Designing a nanobody against a Microbacterium DUF3562 domain

An exposed phenylalanine stands out on our target, the DUF3562 domain-containing protein from Microbacterium. It belongs to a small hydrophobic patch on a largely helical surface crowded with charges. Everything we say about structures and binding here is calculated, and none of it is measured.

The target sequence is: MSEDKVADEAKAIVEITERLRERFPDASPQSVADAVEAARASFSESKVRDFIPVLIERDAKQRLKAARSQ

The starting nanobody is: EVQLVESGGGLVQPGGSLRLSCAASGFTFSSYDMSWVRQAPGKGLEWIGRISPGGSTDYNPSLKSLVTISRDNSKNTLYLQMNSLRAEDTATYYCAKLERHEFSRGRTLYTAPYWGQGTTVTVSS

Backbone model:
């Protein structure tokens, strides 16, 4: 993946993280960041990169919901 | 508020076909890219495809032969047609409202802040 595409994905990750912090205000900022990073890592080998942020946001949200239930 | 409601899921035999619908409200549906995503039990999310406001489509290459995405902007409804279904197509199917991010040199990425609750498709004999 090119450096330009890596930078573009990183910008989308920031936006996702901010939205998830708004949705999960009782979660610590670190726990949101951890969920986003875990989601990002789980799609590292996907070939459909233009849509990876779509998948990252949903997966991270699922992780945060699961942690809330604990 | 943005709402997306999927419907049309259910039990279908292998080799069968099914059309899913996604009813959209709370935003100008005709102005936004839309997407379908699925998740098989115990598996990760899998992107199916995208449709532009004007009807142009882009598909996950691994699913392209199975699926057709369409939309009816006058009814605020997104559709997913699935054919020749197999047991591995058993999943929860979600529609999502896309946000388009354009970068220099025409690069595009998508995010999806709004998703439906999903409709479940079970492919079983």
């Amino acid at each position: 993946m090119s450096e330009d595409k890596v930078a573009d994905e990183a910008k989308a990750i920031v936006e996702i993280t901010e939205r998830l912090r708004e949705r999960f205000p009782d979660a610590s900022p670190q726990s949101v960041a951890d969920a986003v990073e875990a989601a990002r890592a789980s799609f590292s080998e996907s070939k459909v990169r233009d849509f990876i942020p779509v998948l990252i946001e949903r997966d991270a949200k699922q992780r945060l919901k699961a942690a809330r239930s604990q | 508020e943005v709402q997306l409601v999927e419907s049309g899921g259910g039990l279908v035999q292998p080799g069968g076909s099914l059309r899913l619908s996604c009813a959209a409200s709370g935003f100008t549906f005709s102005s936004y890219d839309m997407s379908w995503v699925r998740q098989a039990p115990g598996k990760g999310l899998e992107w199916i495809g995208r449709i532009s406001p004007g009807g142009s489509t882009d598909y996950n290459p691994s699913l392209k032969s199975l699926v057709t995405i369409s939309r009816d902007n006058s009814k605020n409804t997104l559709y997913l047609q699935m054919n020749s279904l197999r047991a591995e197509d058993t999943a929860t199917y979600y529609c999502a409202k896309l946000e388009r991010h354009e970068f220099s040199r025409g690069r595009t990425l998508y995010t999806a802040p709004y998703w439906g609750q999903g409709t479940t498709v079970t492919v079983s004999s």

Numbering runs sequentially along each chain, without an antibody scheme. That phenylalanine is target F51, and V48, V54 and L55 complete its patch. The binder covers it with V37 and W47 from the framework, R50 from CDR2, Y110 and A112 from CDR3, and W115 just beyond. CDR3 also reaches the target's acidic D4, D8, E9 and E15. Each step makes one mutation in the template, our best binder so far.

1. We begin with L109I in CDR3, where the leucine rests against target D8, E9 and D50. Predicted affinity falls, and we keep leucine. Isoleucine holds on to D8 but trades the other two for target P53, while binder R107 picks up target K5. Branching closer to the backbone probably fits this spot less well.

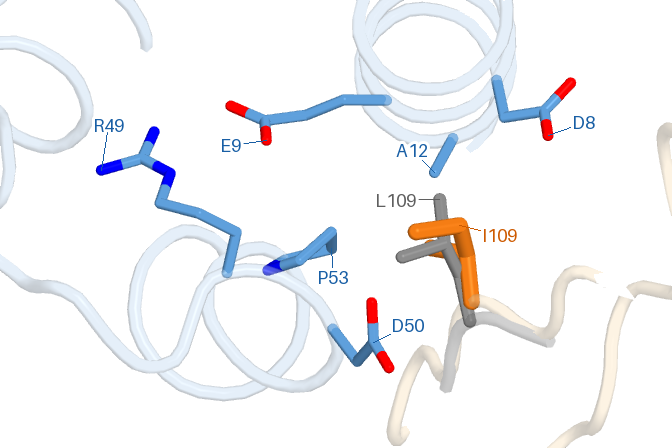
L109I beside target D8, E9, D50 and P53, with the old side chain in gray, the new one in orange and target residues in blue. These views use one predicted model apiece and draw its polar contacts as dashes; the text goes by what most predictions agree on, which may be fewer bonds.

2. Next door is Y110R. The tyrosine lies against target F51, and its backbone forms a hydrogen bond with that of target D50. This variant comes out far behind in the prediction. It has no reliable bound position, so we can only infer that a flexible, charged chain is a poor substitute for a ring beside F51.

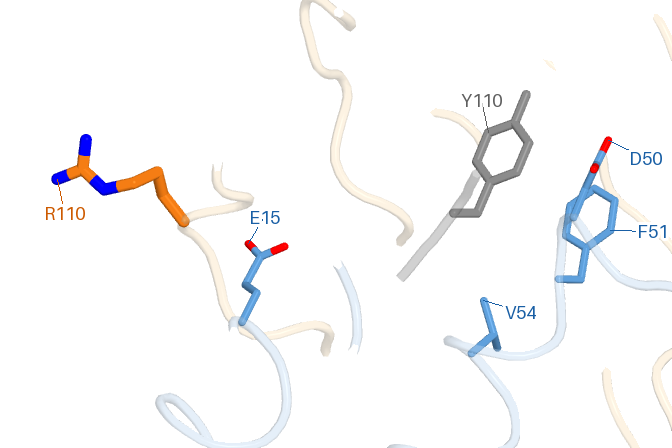
Y110R laid onto the earlier design's pose, with target E15, D50, F51 and V54.

3. F103K changes a CDR3 phenylalanine that leans on target D8. Computed binding goes down. Lysine might seem a natural partner for aspartate, but no convincing complex emerges; perhaps the ring's packing matters more than an added charge.

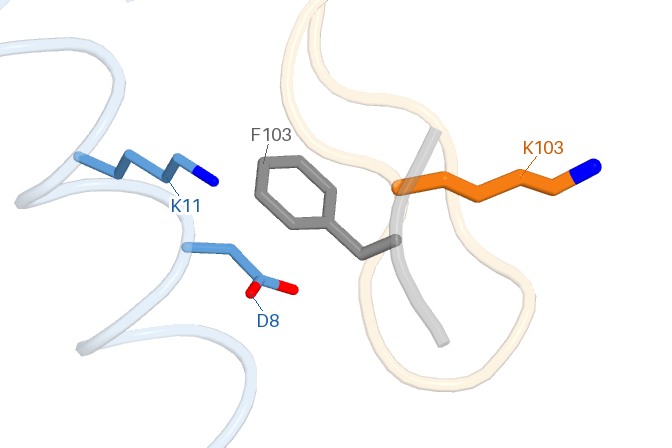
F103K overlaid on the earlier design's pose, near target D8 and K11.

4. With Y110I we return to the tyrosine that meets target D50 and F51. The result is far inferior by the score, and the binder's placement is again uncertain. Since both arginine and isoleucine fall short, this position likely needs a flat aromatic side chain, which may also steady the backbone hydrogen bond.

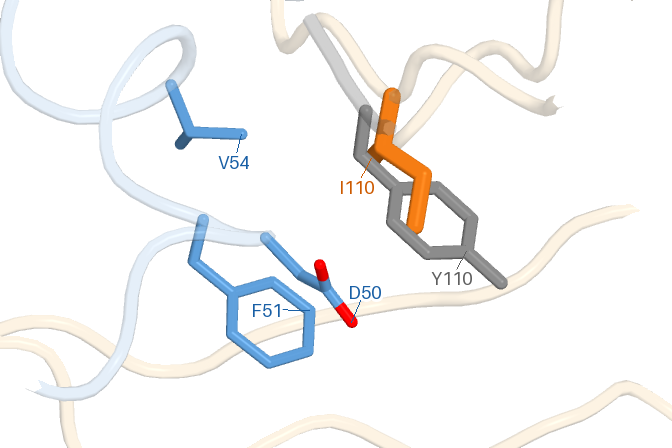
Y110I with target D50, F51 and V54.

5. Over in CDR2, D58N alters an aspartate with no lasting target contact. Predicted affinity rises, and this becomes the template. The asparagine makes no steady contact either, although binder L98 now meets target V54. Removing a negative charge may help against an acid-rich site, but the contacts leave the cause open.

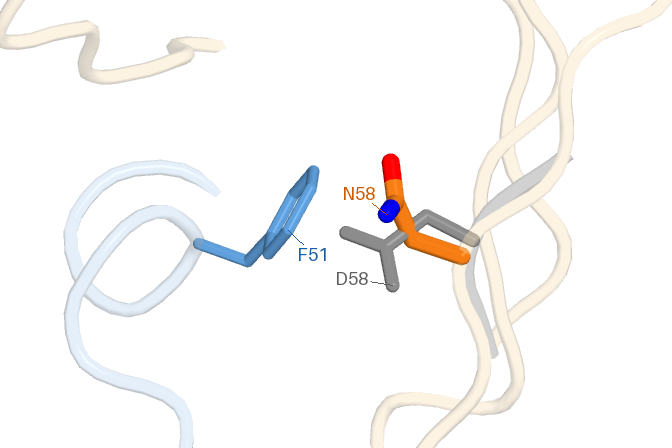
D58N with target F51.

6. S104T adds a methyl group to a CDR3 serine that has no regular partner on the target. It comes out behind in the prediction. Threonine only grazes target D4 and D8, possibly too little to repay the cost of fitting a branched residue into the loop.

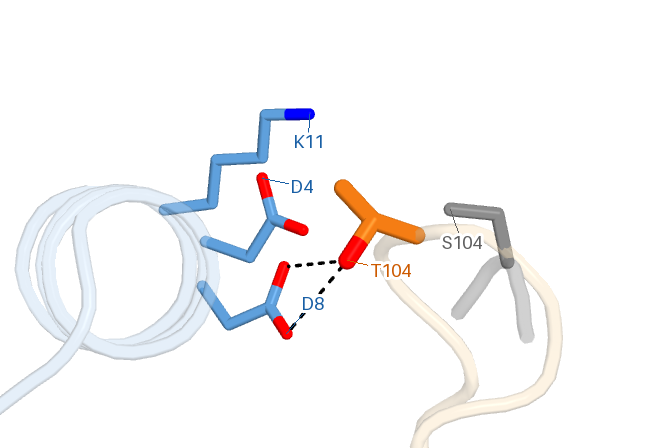
S104T near target D4, D8 and K11.

7. Now take E102I, at a CDR3 glutamate that also lacks a stable target contact. Computed binding goes down. Isoleucine finds no partner either, so the interface offers no explanation. Evidently, removing a negative charge from the binder does not always help.

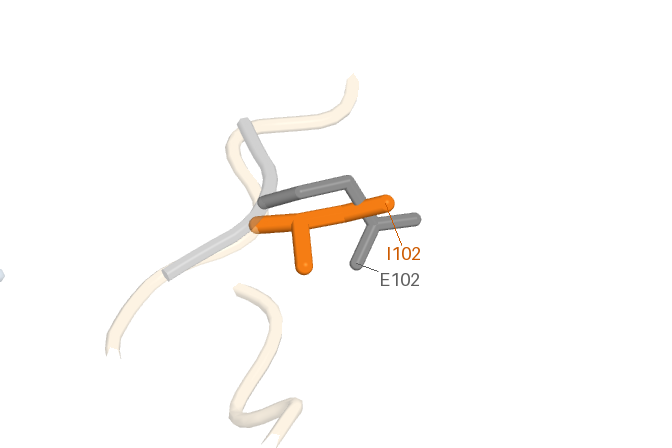
E102I, with no target residue close enough to draw.

8. P113A sits near the end of CDR3, where proline presses against target R19. Predicted affinity rises sharply, and we carry the alanine forward. It touches the same arginine, so no new partner accounts for the gain. One plausible reading is that freeing the backbone from proline's ring lets the loop settle more comfortably.

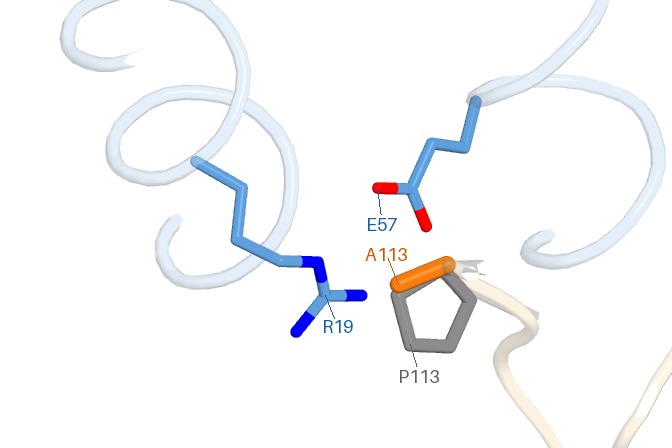
P113A with target R19 and E57.

9. In CDR1, S35L replaces a small polar residue that makes no consistent contact with the target. The variant is superior by the score and becomes the template. Leucine reaches target F51 and V54; meanwhile binder L98 leaves V54, and binder R107 gains target K5. The larger, nonpolar side chain probably fills spare room over the hydrophobic patch.

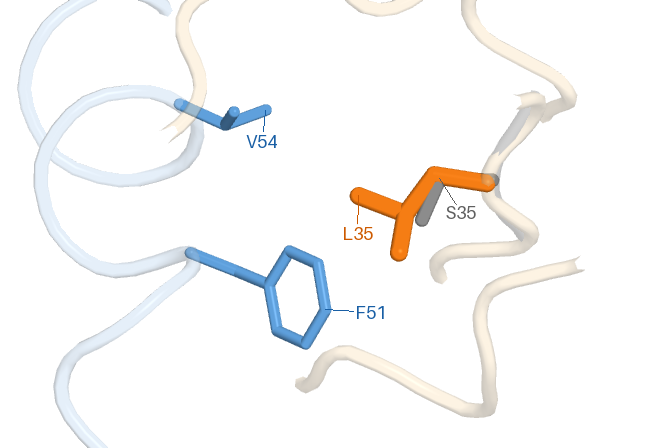
S35L with target F51 and V54.

10. L98W enlarges a CDR3 leucine that, in this template, touches target F51. Computed binding goes down steeply. Tryptophan still meets F51, but binder Y110 loses that contact, and binder L35 and A112 both lose target V54. The bulky ring appears to crowd its neighbours off the patch.

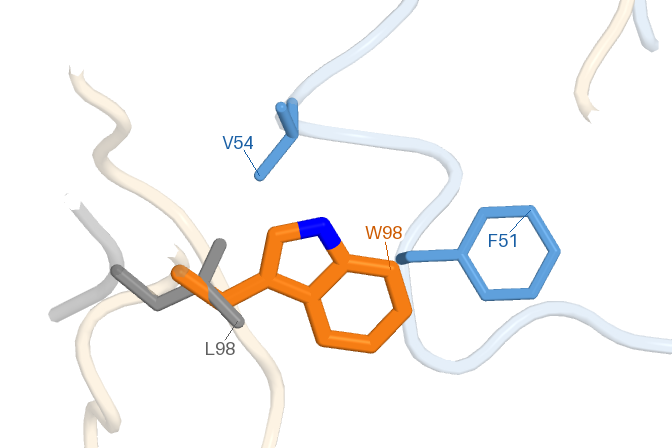
L98W with target F51 and V54.

11. F103Y adds a hydroxyl to the ring resting on target D8. It comes out far behind in the prediction. Yet tyrosine touches more of the target, lying against D8, K11 and A12 and hydrogen bonding to E15. Notice what happens elsewhere: binder R107 loses its salt bridge to D8, and binder A113 leaves target R19. Accommodating the hydroxyl may pull the loop away from more valuable interactions.

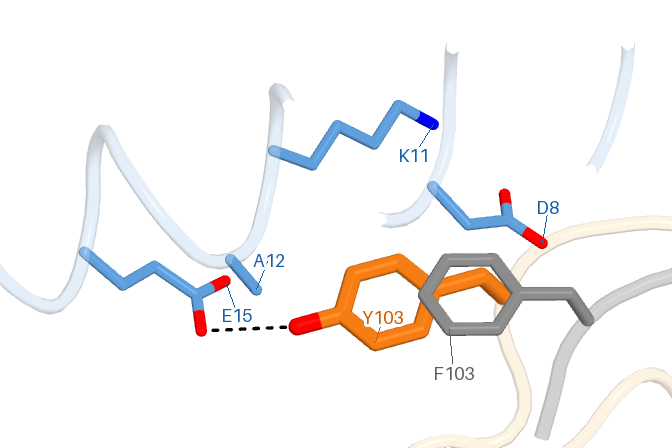
F103Y with target D8, K11, A12 and E15.

12. Consider H101Y, at a CDR3 histidine that now only brushes target E15. Predicted affinity falls a long way. Tyrosine both lies against E15 and hydrogen bonds to it, but binder A113 again parts from target R19. As in the previous step, a local gain seems to disturb the seating of the loop.

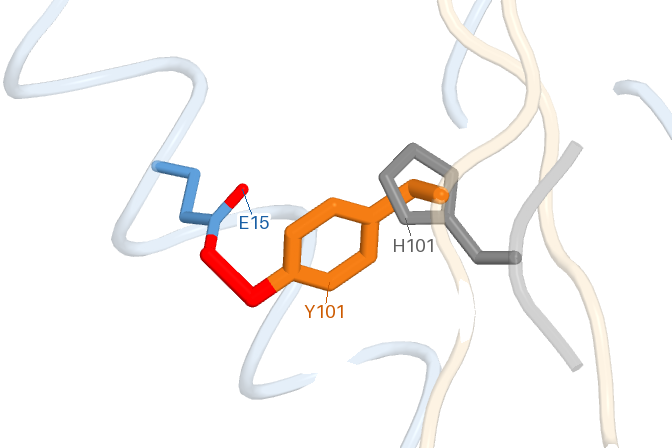
H101Y with target E15.

13. A112V enlarges the CDR3 alanine that sits on target V54. By the score, it is inferior. Valine only skims target R19 and V54, and the interface rearranges. Binder R50 gains a salt bridge to target D50, binder H101 a hydrogen bond to target E15, and binder L98 a contact with V54. However, binder L35, R107 and A113 lose target V54, K5 and R19, respectively. There is probably too little room for valine.

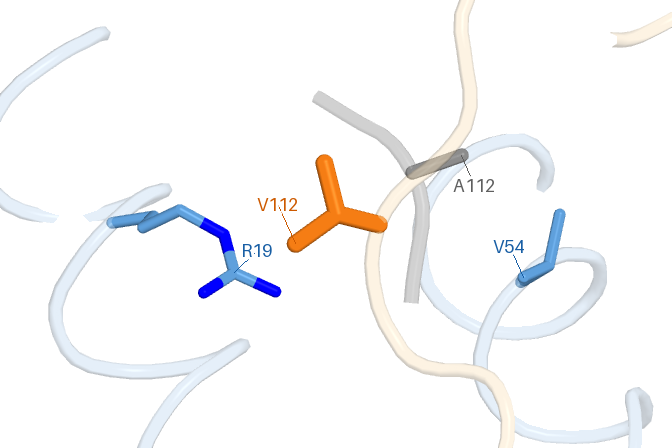
A112V with target R19 and V54.

14. A113D puts an acid where the template's alanine touches target R19. Computed binding goes down, so alanine stays. No salt bridge appears, and aspartate has no persistent target contact at all. A small nonpolar group seems to suit this position better than a carboxylate, which is costly to take out of water.

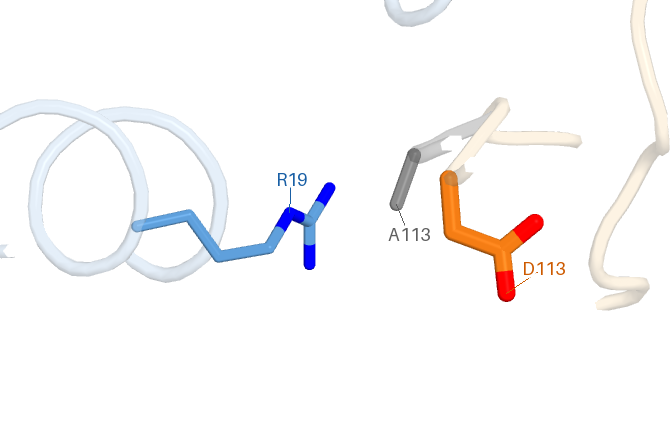
A113D with target R19.

15. L98D swaps the leucine beside target F51 for a shorter, charged residue. Predicted affinity falls heavily, and no dependable binding arrangement is found. A charge is presumably unwelcome at the hydrophobic patch. Together with the tryptophan result, this suggests a need for a nonpolar side chain of moderate size.

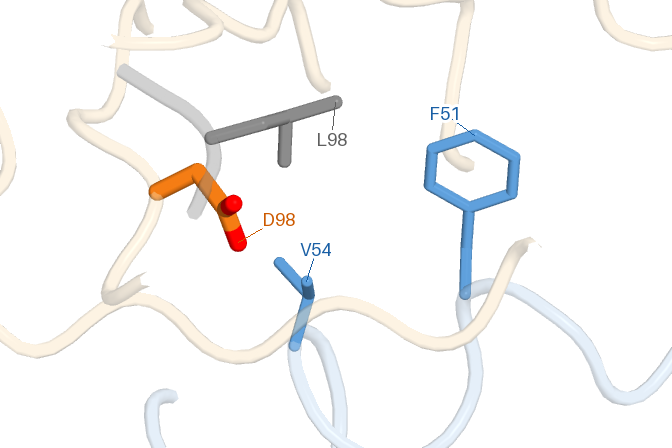
L98D with target F51 and V54.

16. F103I exchanges the ring on target D8 for a branched aliphatic chain. The variant comes out behind in the prediction. Isoleucine keeps D8, and binder P61 gains target V48, but binder L109 loses target D8 and E9, and binder L35 loses target V54. Phenylalanine's shape may help position the rest of the loop.

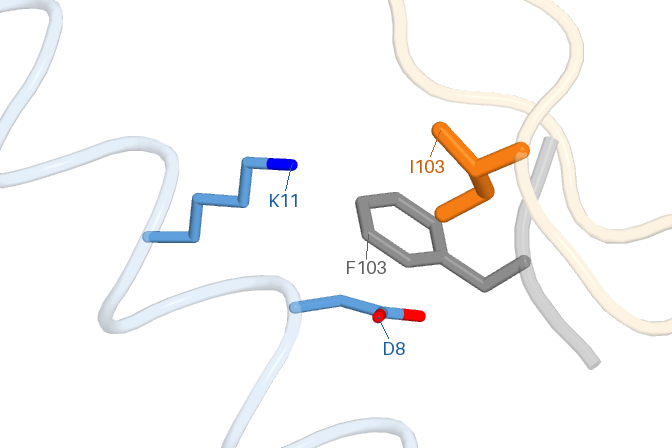
F103I with target D8 and K11.

17. We revisit F103K on the current template, where phenylalanine still contacts target D8. It is inferior by the score. This time there is a complex to inspect, and lysine takes no steady hold on the target. Binder P61 gains target V48, while binder L109 loses target E9 and D50, and binder L35 loses target V54. All three replacements point toward a preference for a plain aromatic ring.

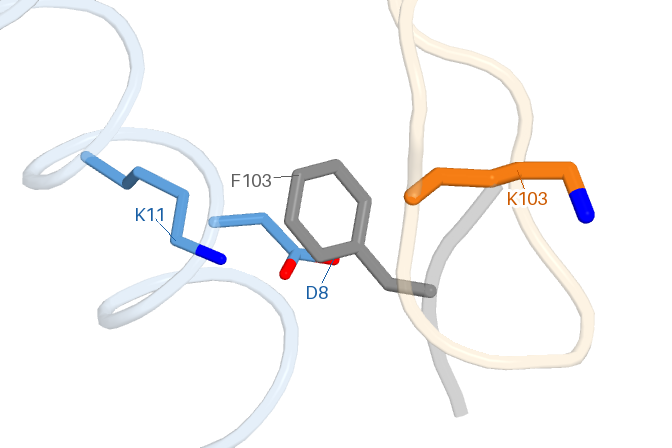
F103K with target D8 and K11.

18. R100E reverses the charge of a CDR3 arginine with no sustained target contact. Computed binding goes down by a wide margin. Glutamate has no partner on the target either, yet binder L35 and A113 lose target V54 and R19, respectively. The cause could be an altered loop shape or longer-range repulsion from the target's acids.

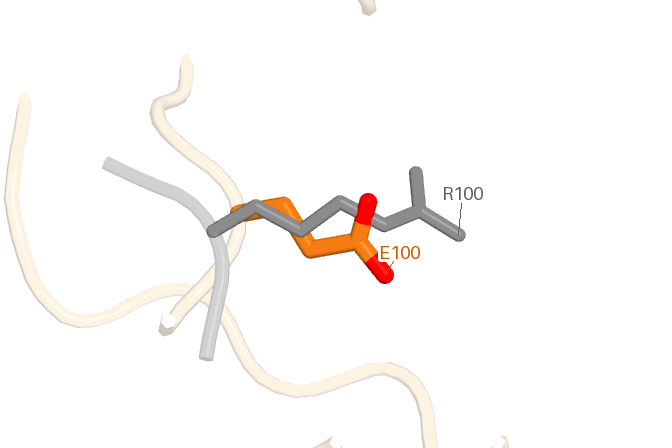
R100E, with no target residue near enough to show.

19. R105L replaces a CDR3 arginine that lightly touches target D4. The variant comes out far behind in the prediction. Leucine makes no stable contact, but losing so faint a touch hardly explains the size of the drop. The positive charge may be useful near the target's acidic helix even without a fixed partner.

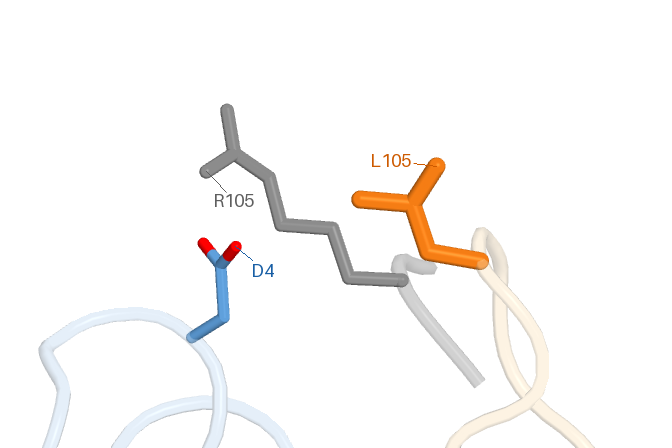
R105L with target D4.

The best design overall is D58N+P113A+S35L. It comes out far ahead of the start in the prediction, and its interface is modelled with confidence.

Its sequence is: EVQLVESGGGLVQPGGSLRLSCAASGFTFSSYDMLWVRQAPGKGLEWIGRISPGGSTNYNPSLKSLVTISRDNSKNTLYLQMNSLRAEDTATYYCAKLERHEFSRGRTLYTAAYWGQGTTVTVSS

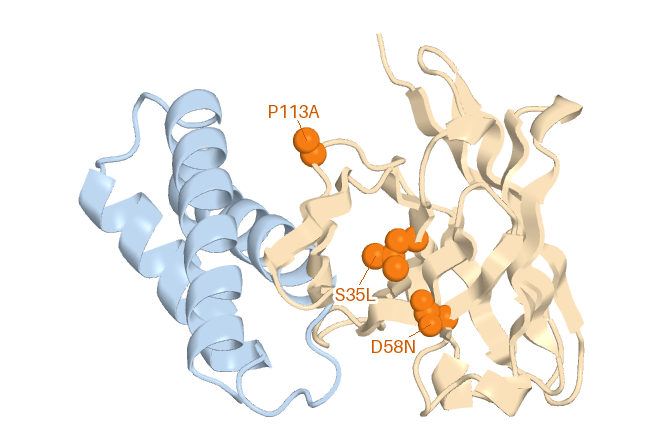
The whole final complex, with the target in pale blue, the binder in pale orange and the side chains of D58N+P113A+S35L as orange spheres.

So what does this target want? At its F51 and V54, the predictions favor a closely fitted hydrophobic cover: leucines at binder positions 35 and 98, a small alanine at 112, and tyrosine at 110, whose backbone pairs with target D50. The binder's V37, Q39, L45, W47, R50 and W115 extend the interface across the patch and toward target R58, D59 and Q62, though no step tests them.

Along the target's acidic helix, the predictions favor binder F103 and L109 for packing, alongside the salt bridge from binder R107 to target D8 and the hydrogen bond from binder T111 to target E15. They prefer alanine at binder position 113, facing target R19, and neutral asparagine at binder position 58. They also favor keeping binder R100, E102, S104 and R105, despite their scant direct contact.

The things to avoid, by these calculations, are charge or excess bulk at the hydrophobic patch, branching near the backbone at the CDR3 positions tested, and tyrosine at binder positions 101 and 103, where a new hydrogen bond comes with lost contacts elsewhere in the loop.